# Fitting a minibinder to a DUF2493 domain protein

How can a small protein grip a surface where greasy and charged groups lie side by side? The site on this target, a DUF2493 domain-containing protein from Bacillales, mixes aromatic and aliphatic side chains with acids and bases across helices, strands and loops. Covering nonpolar surface is generally favorable, but polar groups that lose their water need new partners.

Target sequence: MPKVVVAGSRGFKDYKTLHDRLLANLKRFPKEEIEIVSGGARGADWLGEQFAKQYGLKLTVFPANWEEHGNSAGHMRNYDMAMYSDICFCFWDGKSRGTKGMIDLAVRTKMELHLYVV

Starting binder, 67 residues: MKINEFENGKEFDMTPDQALLFADEIESLGKEEVDKQISKLVEEGKSRLKLKFKKDGKEKEIEIKLK

Computed backbone of the complex, before any changes:
Amino acid sequence: MPKVVVAGSRGFKDYKTLHDRLLANLKRFPKEEIEIVSGGARGADWLGEQFAKQYGLKLTVFPANWEEHGNSAGHMRNYDMAMYSDICFCFWDGKSRGTKGMIDLAVRTKMELHLYVV
Amino acid sequence: MKINEFENGKEFDMTPDQALLFADEIESLGKEEVDKQISKLVEEGKSRLKLKFKKDGKEKEIEIKLK
Repeated sequence: MPKVVVAGSRGFKDYKTLHDRLLANLKRFPKEEIEIVSGGARGADWLGEQFAKQYGLKLTVFPANWEEHGNSAGHMRNYDMAMYSDICFCFWDGKSRGTKGMIDLAVRTKMELHLYVV
Repeated sequence: MKINEFENGKEFDMTPDQALLFADEIESLGKEEVDKQISKLVEEGKSRLKLKFKKDGKEKEIEIKLK
């Protein structure tokens, strides 16, 4: 059962691009086996959640606990997602540090990475 | 590990280490400069592209294959 992180820059709003890339690369799996994993942020995370809702896919959200962990919360949430998941789609503006950190984690934890510089 | 799509819809096969170095290069040089280098090599008709950059004072090279 593939667990698929959808992450990226908070300014990313192009649902059509995200939709087409996810659809093209996830067709090999039955819909009922696909789980979308989101960090709950704006932008790419939100659009990944909309993709899950559009196709009736299982959705699991890993929110960052900013109140408890402060500046570390985002990285800790991303680490948890990487350890939970198998595949990572990153939609990166080439600048976002948070998204770069997710890319680095995906590589280090040996996820199947689909990186789109948008 | 596969597939990084860059500007102009081009896709490349990269190992995990190559993908990380490619992302580091984009962060350092900027998306526009990296796209310019790739576009030039593609315009020259090359299907295997050698991209050179510096990291930590050392010259690094990645070779990527156009899908």

All structures and binding effects described here are computed, with none measured. Each variant is made from, and compared with, the best design so far, called the current lead. Edited residues always belong to the binder.

## E5→V

Q: What happens when E5→V replaces an acid in the binder's first strand with a small branched hydrocarbon?

A: Computed binding goes up sharply. E5 forms a salt bridge with target R21 and rests against target Y116, whereas V5 lies on target L115. Other contacts shift too: binder M1, K2 and I3 now meet target K110, E112 and L113, respectively, while binder K31 loses its hydrogen bond to the target backbone. Valine's preference for strands may help seat this whole segment. The variant becomes the current lead.

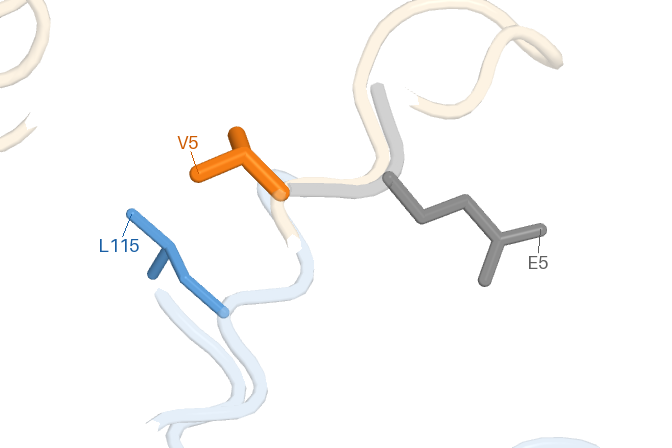
E5→V beside target L115, with the old binder laid onto the new pose, the old side chain gray, the new one orange and target residues blue. Throughout, dashed lines are the polar contacts of just the one model drawn; only those that persist from model to model count as bonds in the text.

## F6→W

Q: F6→W enlarges an aromatic ring in the first strand. How does the variant fare?

A: Predicted binding is essentially unchanged. Either ring lies against target R21 and Y116, and the backbone hydrogen bonds to target L115 and V117 persist. The larger ring finds no new partner, and F6 stays.

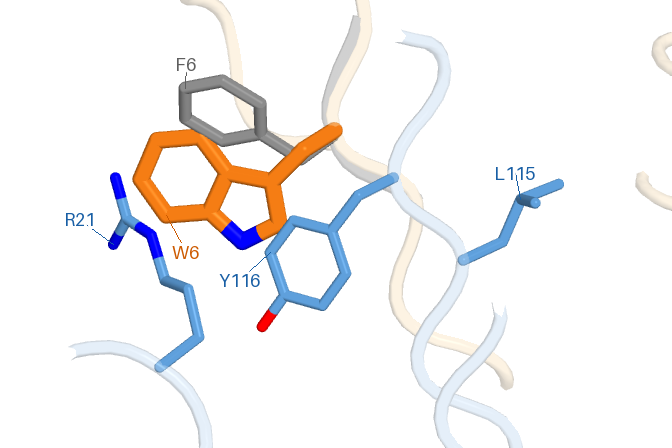
F6→W with target R21, L115 and Y116.

## A23→L

Q: What does A23→L, a larger nonpolar side chain in the first helix, do?

A: It brings a large predicted loss. A23 touches target W92 and K100; leucine keeps W92 but trades K100 for target I103. Binder M1, K2 and I3 also lose the packing they gained with E5→V, suggesting that leucine's shape pushes the binder out of position. The edit is dropped.

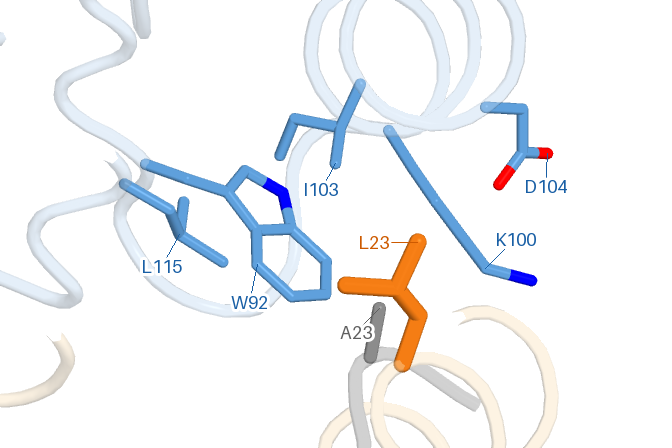
A23→L among target W92, K100, I103, D104 and L115.

## K2→L

Q: K2→L removes a positive charge from the first strand. What follows?

A: The variant is predicted to bind worse. Leucine retains the contact with target E112 and the backbone bond to target L113, and it removes a like-charge pairing with target R28. Lysine's attraction to the acidic E112 may outweigh that repulsion. K2 is kept.

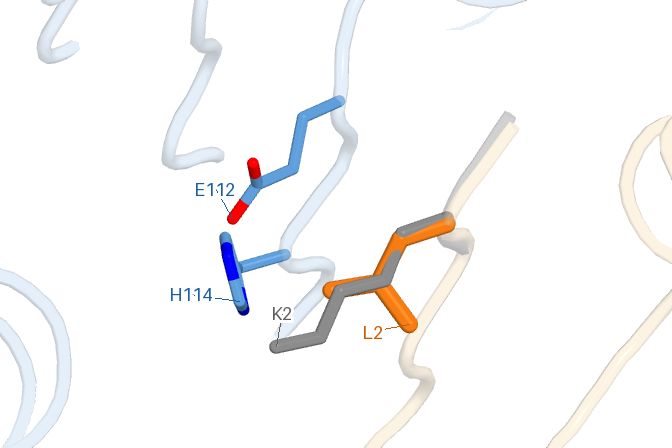
K2→L near target E112 and H114.

## A19→I

Q: How does the first helix take A19→I?

A: The calculation disfavors it. Alanine only grazes target V107, while isoleucine presses against target V107 and L113. Binder I3 loses its own contact with L113, so the added bulk may crowd a neighbor. The current lead stands.

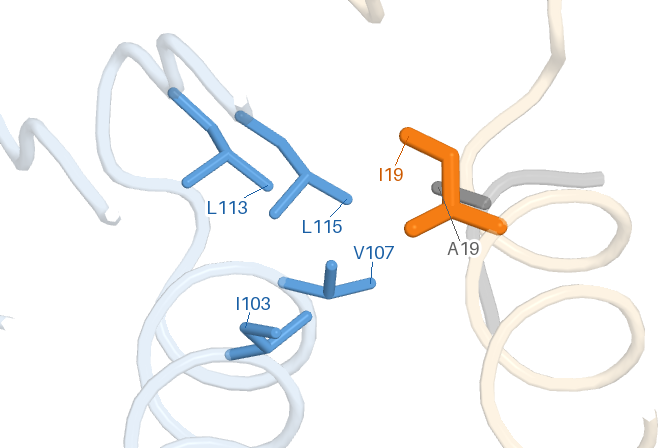
A19→I with target I103, V107, L113 and L115.

## D24→N

Q: D24→N turns an acid in the first helix into an amide of similar size. What is the effect?

A: Computed binding goes down. The salt bridge to target K100 becomes an ordinary hydrogen bond. Since shape hardly changes, the missing charge is the likely cause, and D24 remains.

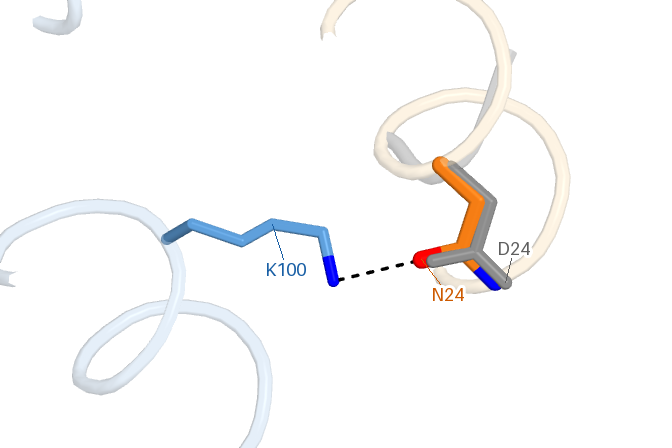
D24→N beside target K100.

## M1→E

Q: What comes of M1→E at the binder's N-terminus?

A: The result is a predicted loss. Methionine lies against target K110, but glutamate finds no lasting partner, even though it could in principle pair with lysine. It may prefer to stay in water. A new contact between binder N4 and target H114 does not make up the difference, so M1 stays.

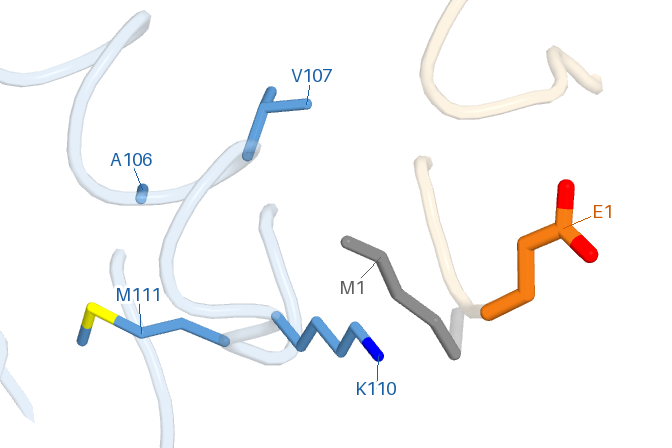
M1→E near target A106, V107, K110 and M111.

## N4→E and K31→G

Q: How does a variant combining N4→E in the first strand with K31→G in the second helix compare?

A: It is predicted to bind far worse. In the current lead, N4 makes backbone hydrogen bonds with target L113 and L115, and K31 leans on target V117 and V118. The variant cannot be placed reliably on the target, so its contacts are unknown. Glycine may loosen the helix, or the new charge may disturb the strand, but neither edit can be blamed separately. Both are dropped.

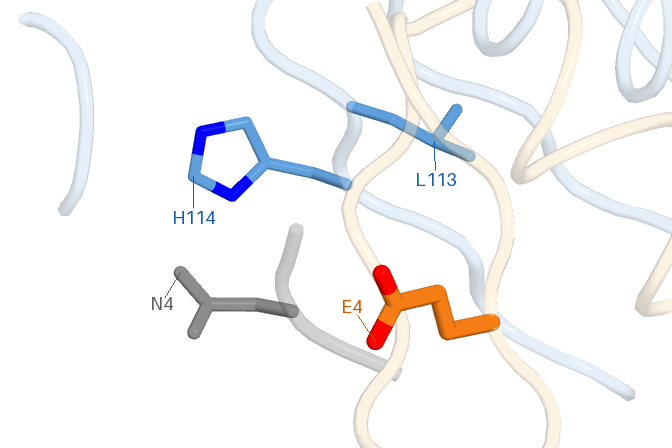
N4→E near target L113 and H114, with the variant laid onto the earlier design's pose.

## A19→V

Q: What does A19→V do in the first helix?

A: It gives a predicted gain. Valine turns alanine's glancing touch on target V107 into a firm contact, and binder N4 picks up target H114. Binder I3 loosens from target L113, as it does with isoleucine, so that loss cannot explain the opposite outcomes. Binder A23 also loses target K100. Valine plausibly fills the available room while isoleucine overfills it. The edit is carried forward.

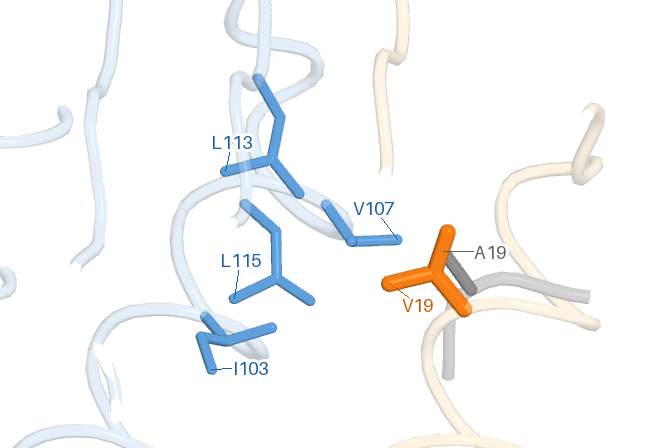
A19→V with target I103, V107, L113 and L115.

## I26→A

Q: I26→A shortens a side chain in the first helix. How does the prediction respond?

A: Computed binding falls steeply. Isoleucine spans target W92, G94 and V117, whereas alanine reaches only W92. Binder F22 now touches target V117 and binder A23 regains target K100, but a gap probably remains in this nonpolar patch. I26 is retained.

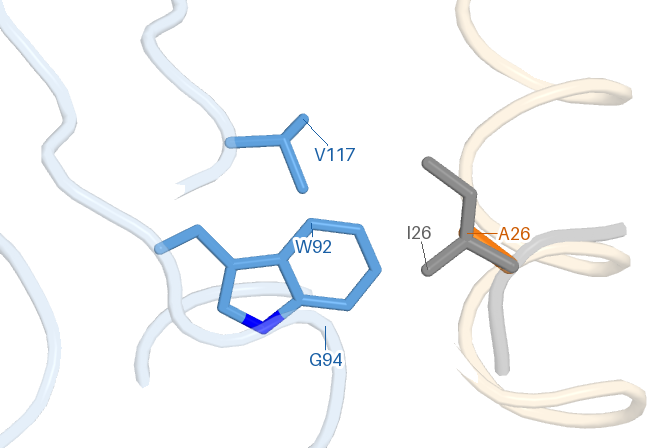
I26→A with target W92, G94 and V117.

## A23→D

Q: What happens when A23→D adds an acid to the first helix?

A: The calculation strongly disfavors it. Alanine sits against target W92, and with aspartate no dependable binding arrangement emerges. Although target K100 is nearby, stripping water from a carboxylate beside an aromatic ring probably costs too much. The current lead is unchanged.

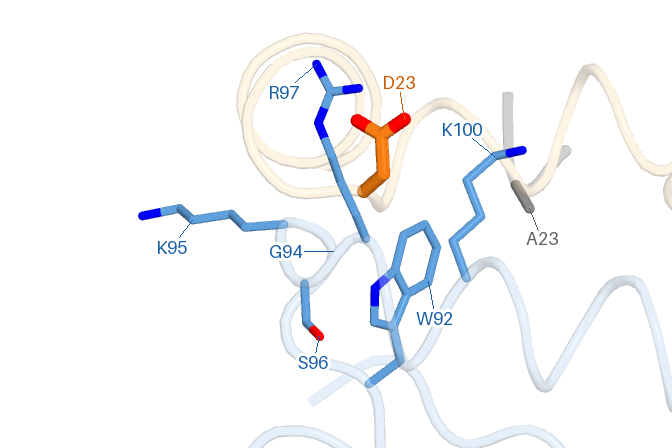
A23→D near target W92, R97 and K100, with the variant laid onto the earlier design's pose.

## I3→Y

Q: I3→Y puts a phenol ring on the first strand. What is the outcome?

A: The variant is predicted to bind worse. Isoleucine just brushes target L113; tyrosine contacts target V107 and L113 and hydrogen-bonds to the backbone of target M111. Meanwhile, binder M1 loses target V107 and K110. The ring seems to gain its contacts at a neighbor's expense, and I3 stays.

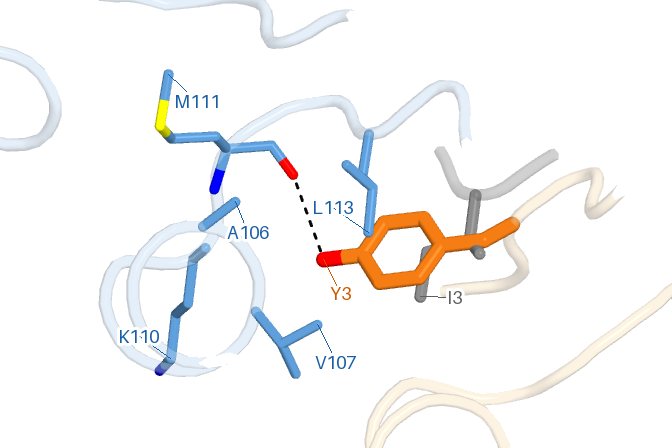
I3→Y among target V107, K110, M111 and L113.

## P16→W

Q: How does P16→W, early in the first helix, affect the design?

A: A large predicted loss follows. Proline skims target V107, while tryptophan lies against target V107 and K110, the very residues that binder M1 now loses. Binder K2 and I3 form new contacts with target L115, suggesting that the bulky ring forces the strand to slide. P16 is kept.

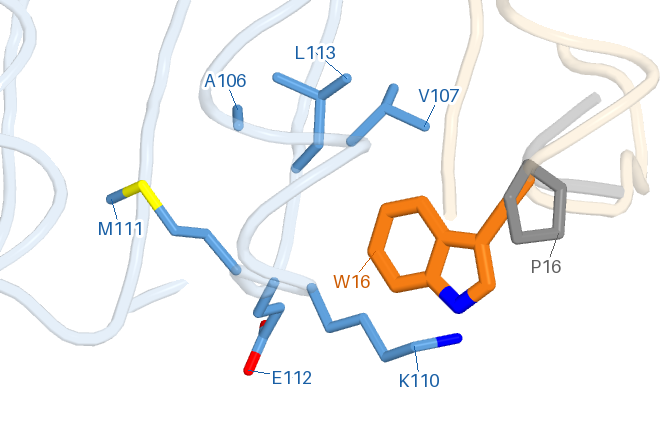
P16→W near target V107, K110, M111 and L113.

## E25→A

Q: E25→A removes an acid from the first helix. What results?

A: Computed binding goes up. Neither side chain has a steady partner on the target, so direct contacts do not explain the gain, although binder A23 recovers its contact with target K100. Alanine may stabilize the helix or ease repulsion among the binder's neighboring acids. This variant becomes the current lead.

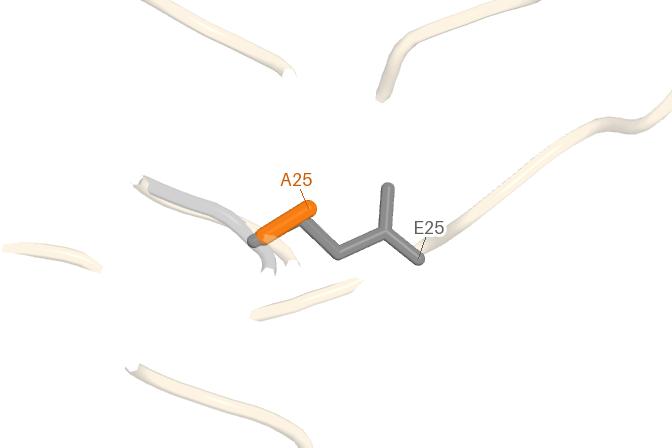
E25→A, with no target residue close enough to be drawn.

## E7→V and A23→I

Q: What do E7→V in the first strand and A23→I in the first helix do together?

A: The pair is favored by the calculation. V7 touches target V117, as glutamate does, and binder N8 gains a backbone hydrogen bond to that residue. I23 keeps alanine's contacts with target W92 and K100 and adds target I103. Isoleucine's branching may fit where leucine's does not, but the surrounding design differs, and neither edit is tested alone. Both are carried forward.

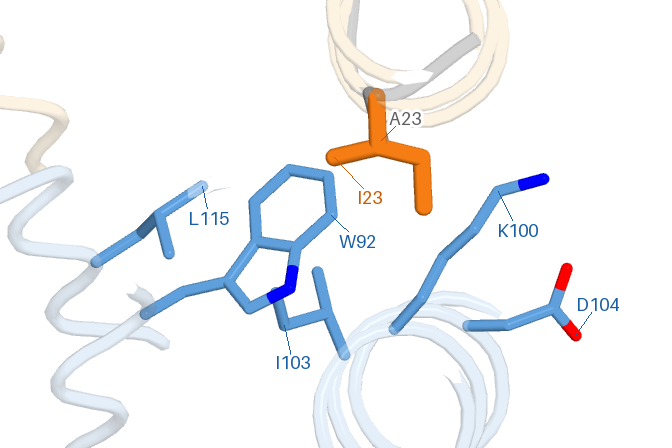
A23→I among target W92, K100, I103, D104 and L115.

## M1→I

Q: How does the branched side chain of M1→I suit the N-terminus?

A: Computed binding holds about steady. Methionine touches target V107 and K110, and isoleucine keeps only K110. Reaching V107 from this position appears dispensable, and the current lead retains M1.

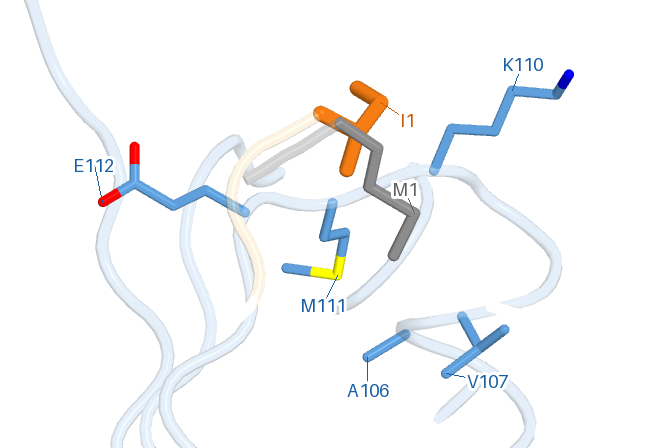
M1→I near target V107, K110 and M111.

## M1→W

Q: What does M1→W do by placing a large ring at the N-terminus?

A: The variant is predicted to bind about as well. Tryptophan preserves methionine's contacts with target V107 and K110 and adds a hydrogen bond to the backbone of target M111. At a chain end, that bond may merely replace one to water. M1 stays.

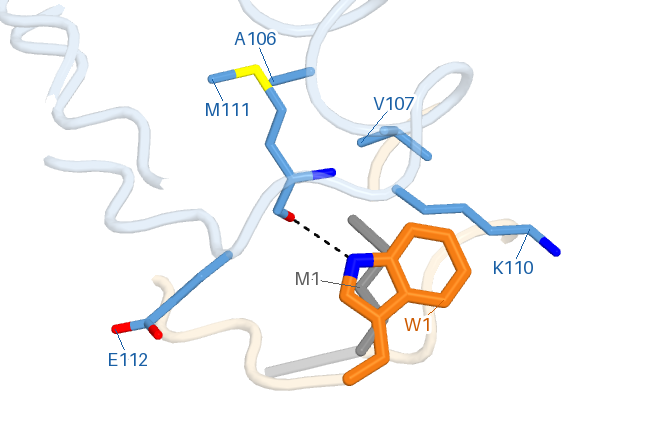
M1→W near target V107, K110 and M111.

## The resulting design

The best design overall carries E5→V, E7→V, A19→V, A23→I and E25→A. It is predicted to bind far better than the start, with a confidently modelled interface.

Its sequence: MKINVFVNGKEFDMTPDQVLLFIDAIESLGKEEVDKQISKLVEEGKSRLKLKFKKDGKEKEIEIKLK

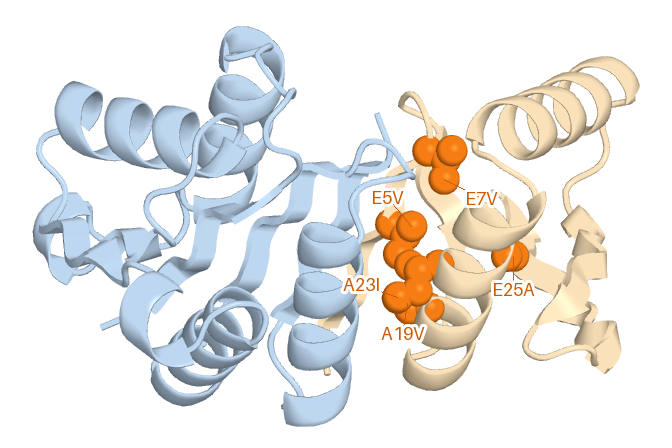
The whole complex, with the target pale blue, the binder pale orange and side chains that differ from the start as orange spheres.

## What this target wants from a binder

The predictions favor a binder strand that pairs, backbone to backbone, with target L113, L115 and V117. Along the binder strand, they prefer valine at position 5, against target L115, and lysine at position 2, beside target E112. Position 6 accepts phenylalanine or tryptophan, and position 1 takes several nonpolar shapes.

On the binder's first helix, they favor carefully sized hydrophobic residues: valine at 19 against target V107, and isoleucine at 26 across target W92, G94 and V117. Position 23 accommodates alanine or, at least alongside binder V7, isoleucine. An acid at 24 suits target K100, while position 25 does better with alanine than glutamate.

The calculations argue against acids at binder positions 1, 5 and 23, leucine at 23, isoleucine at 19, a shortened side chain at 26, and N4→E combined with K31→G. They also disfavor large rings at 3 and 16, which add contacts of their own while existing ones disappear. Added bulk is predicted to pay only where it fits the rest of the interface.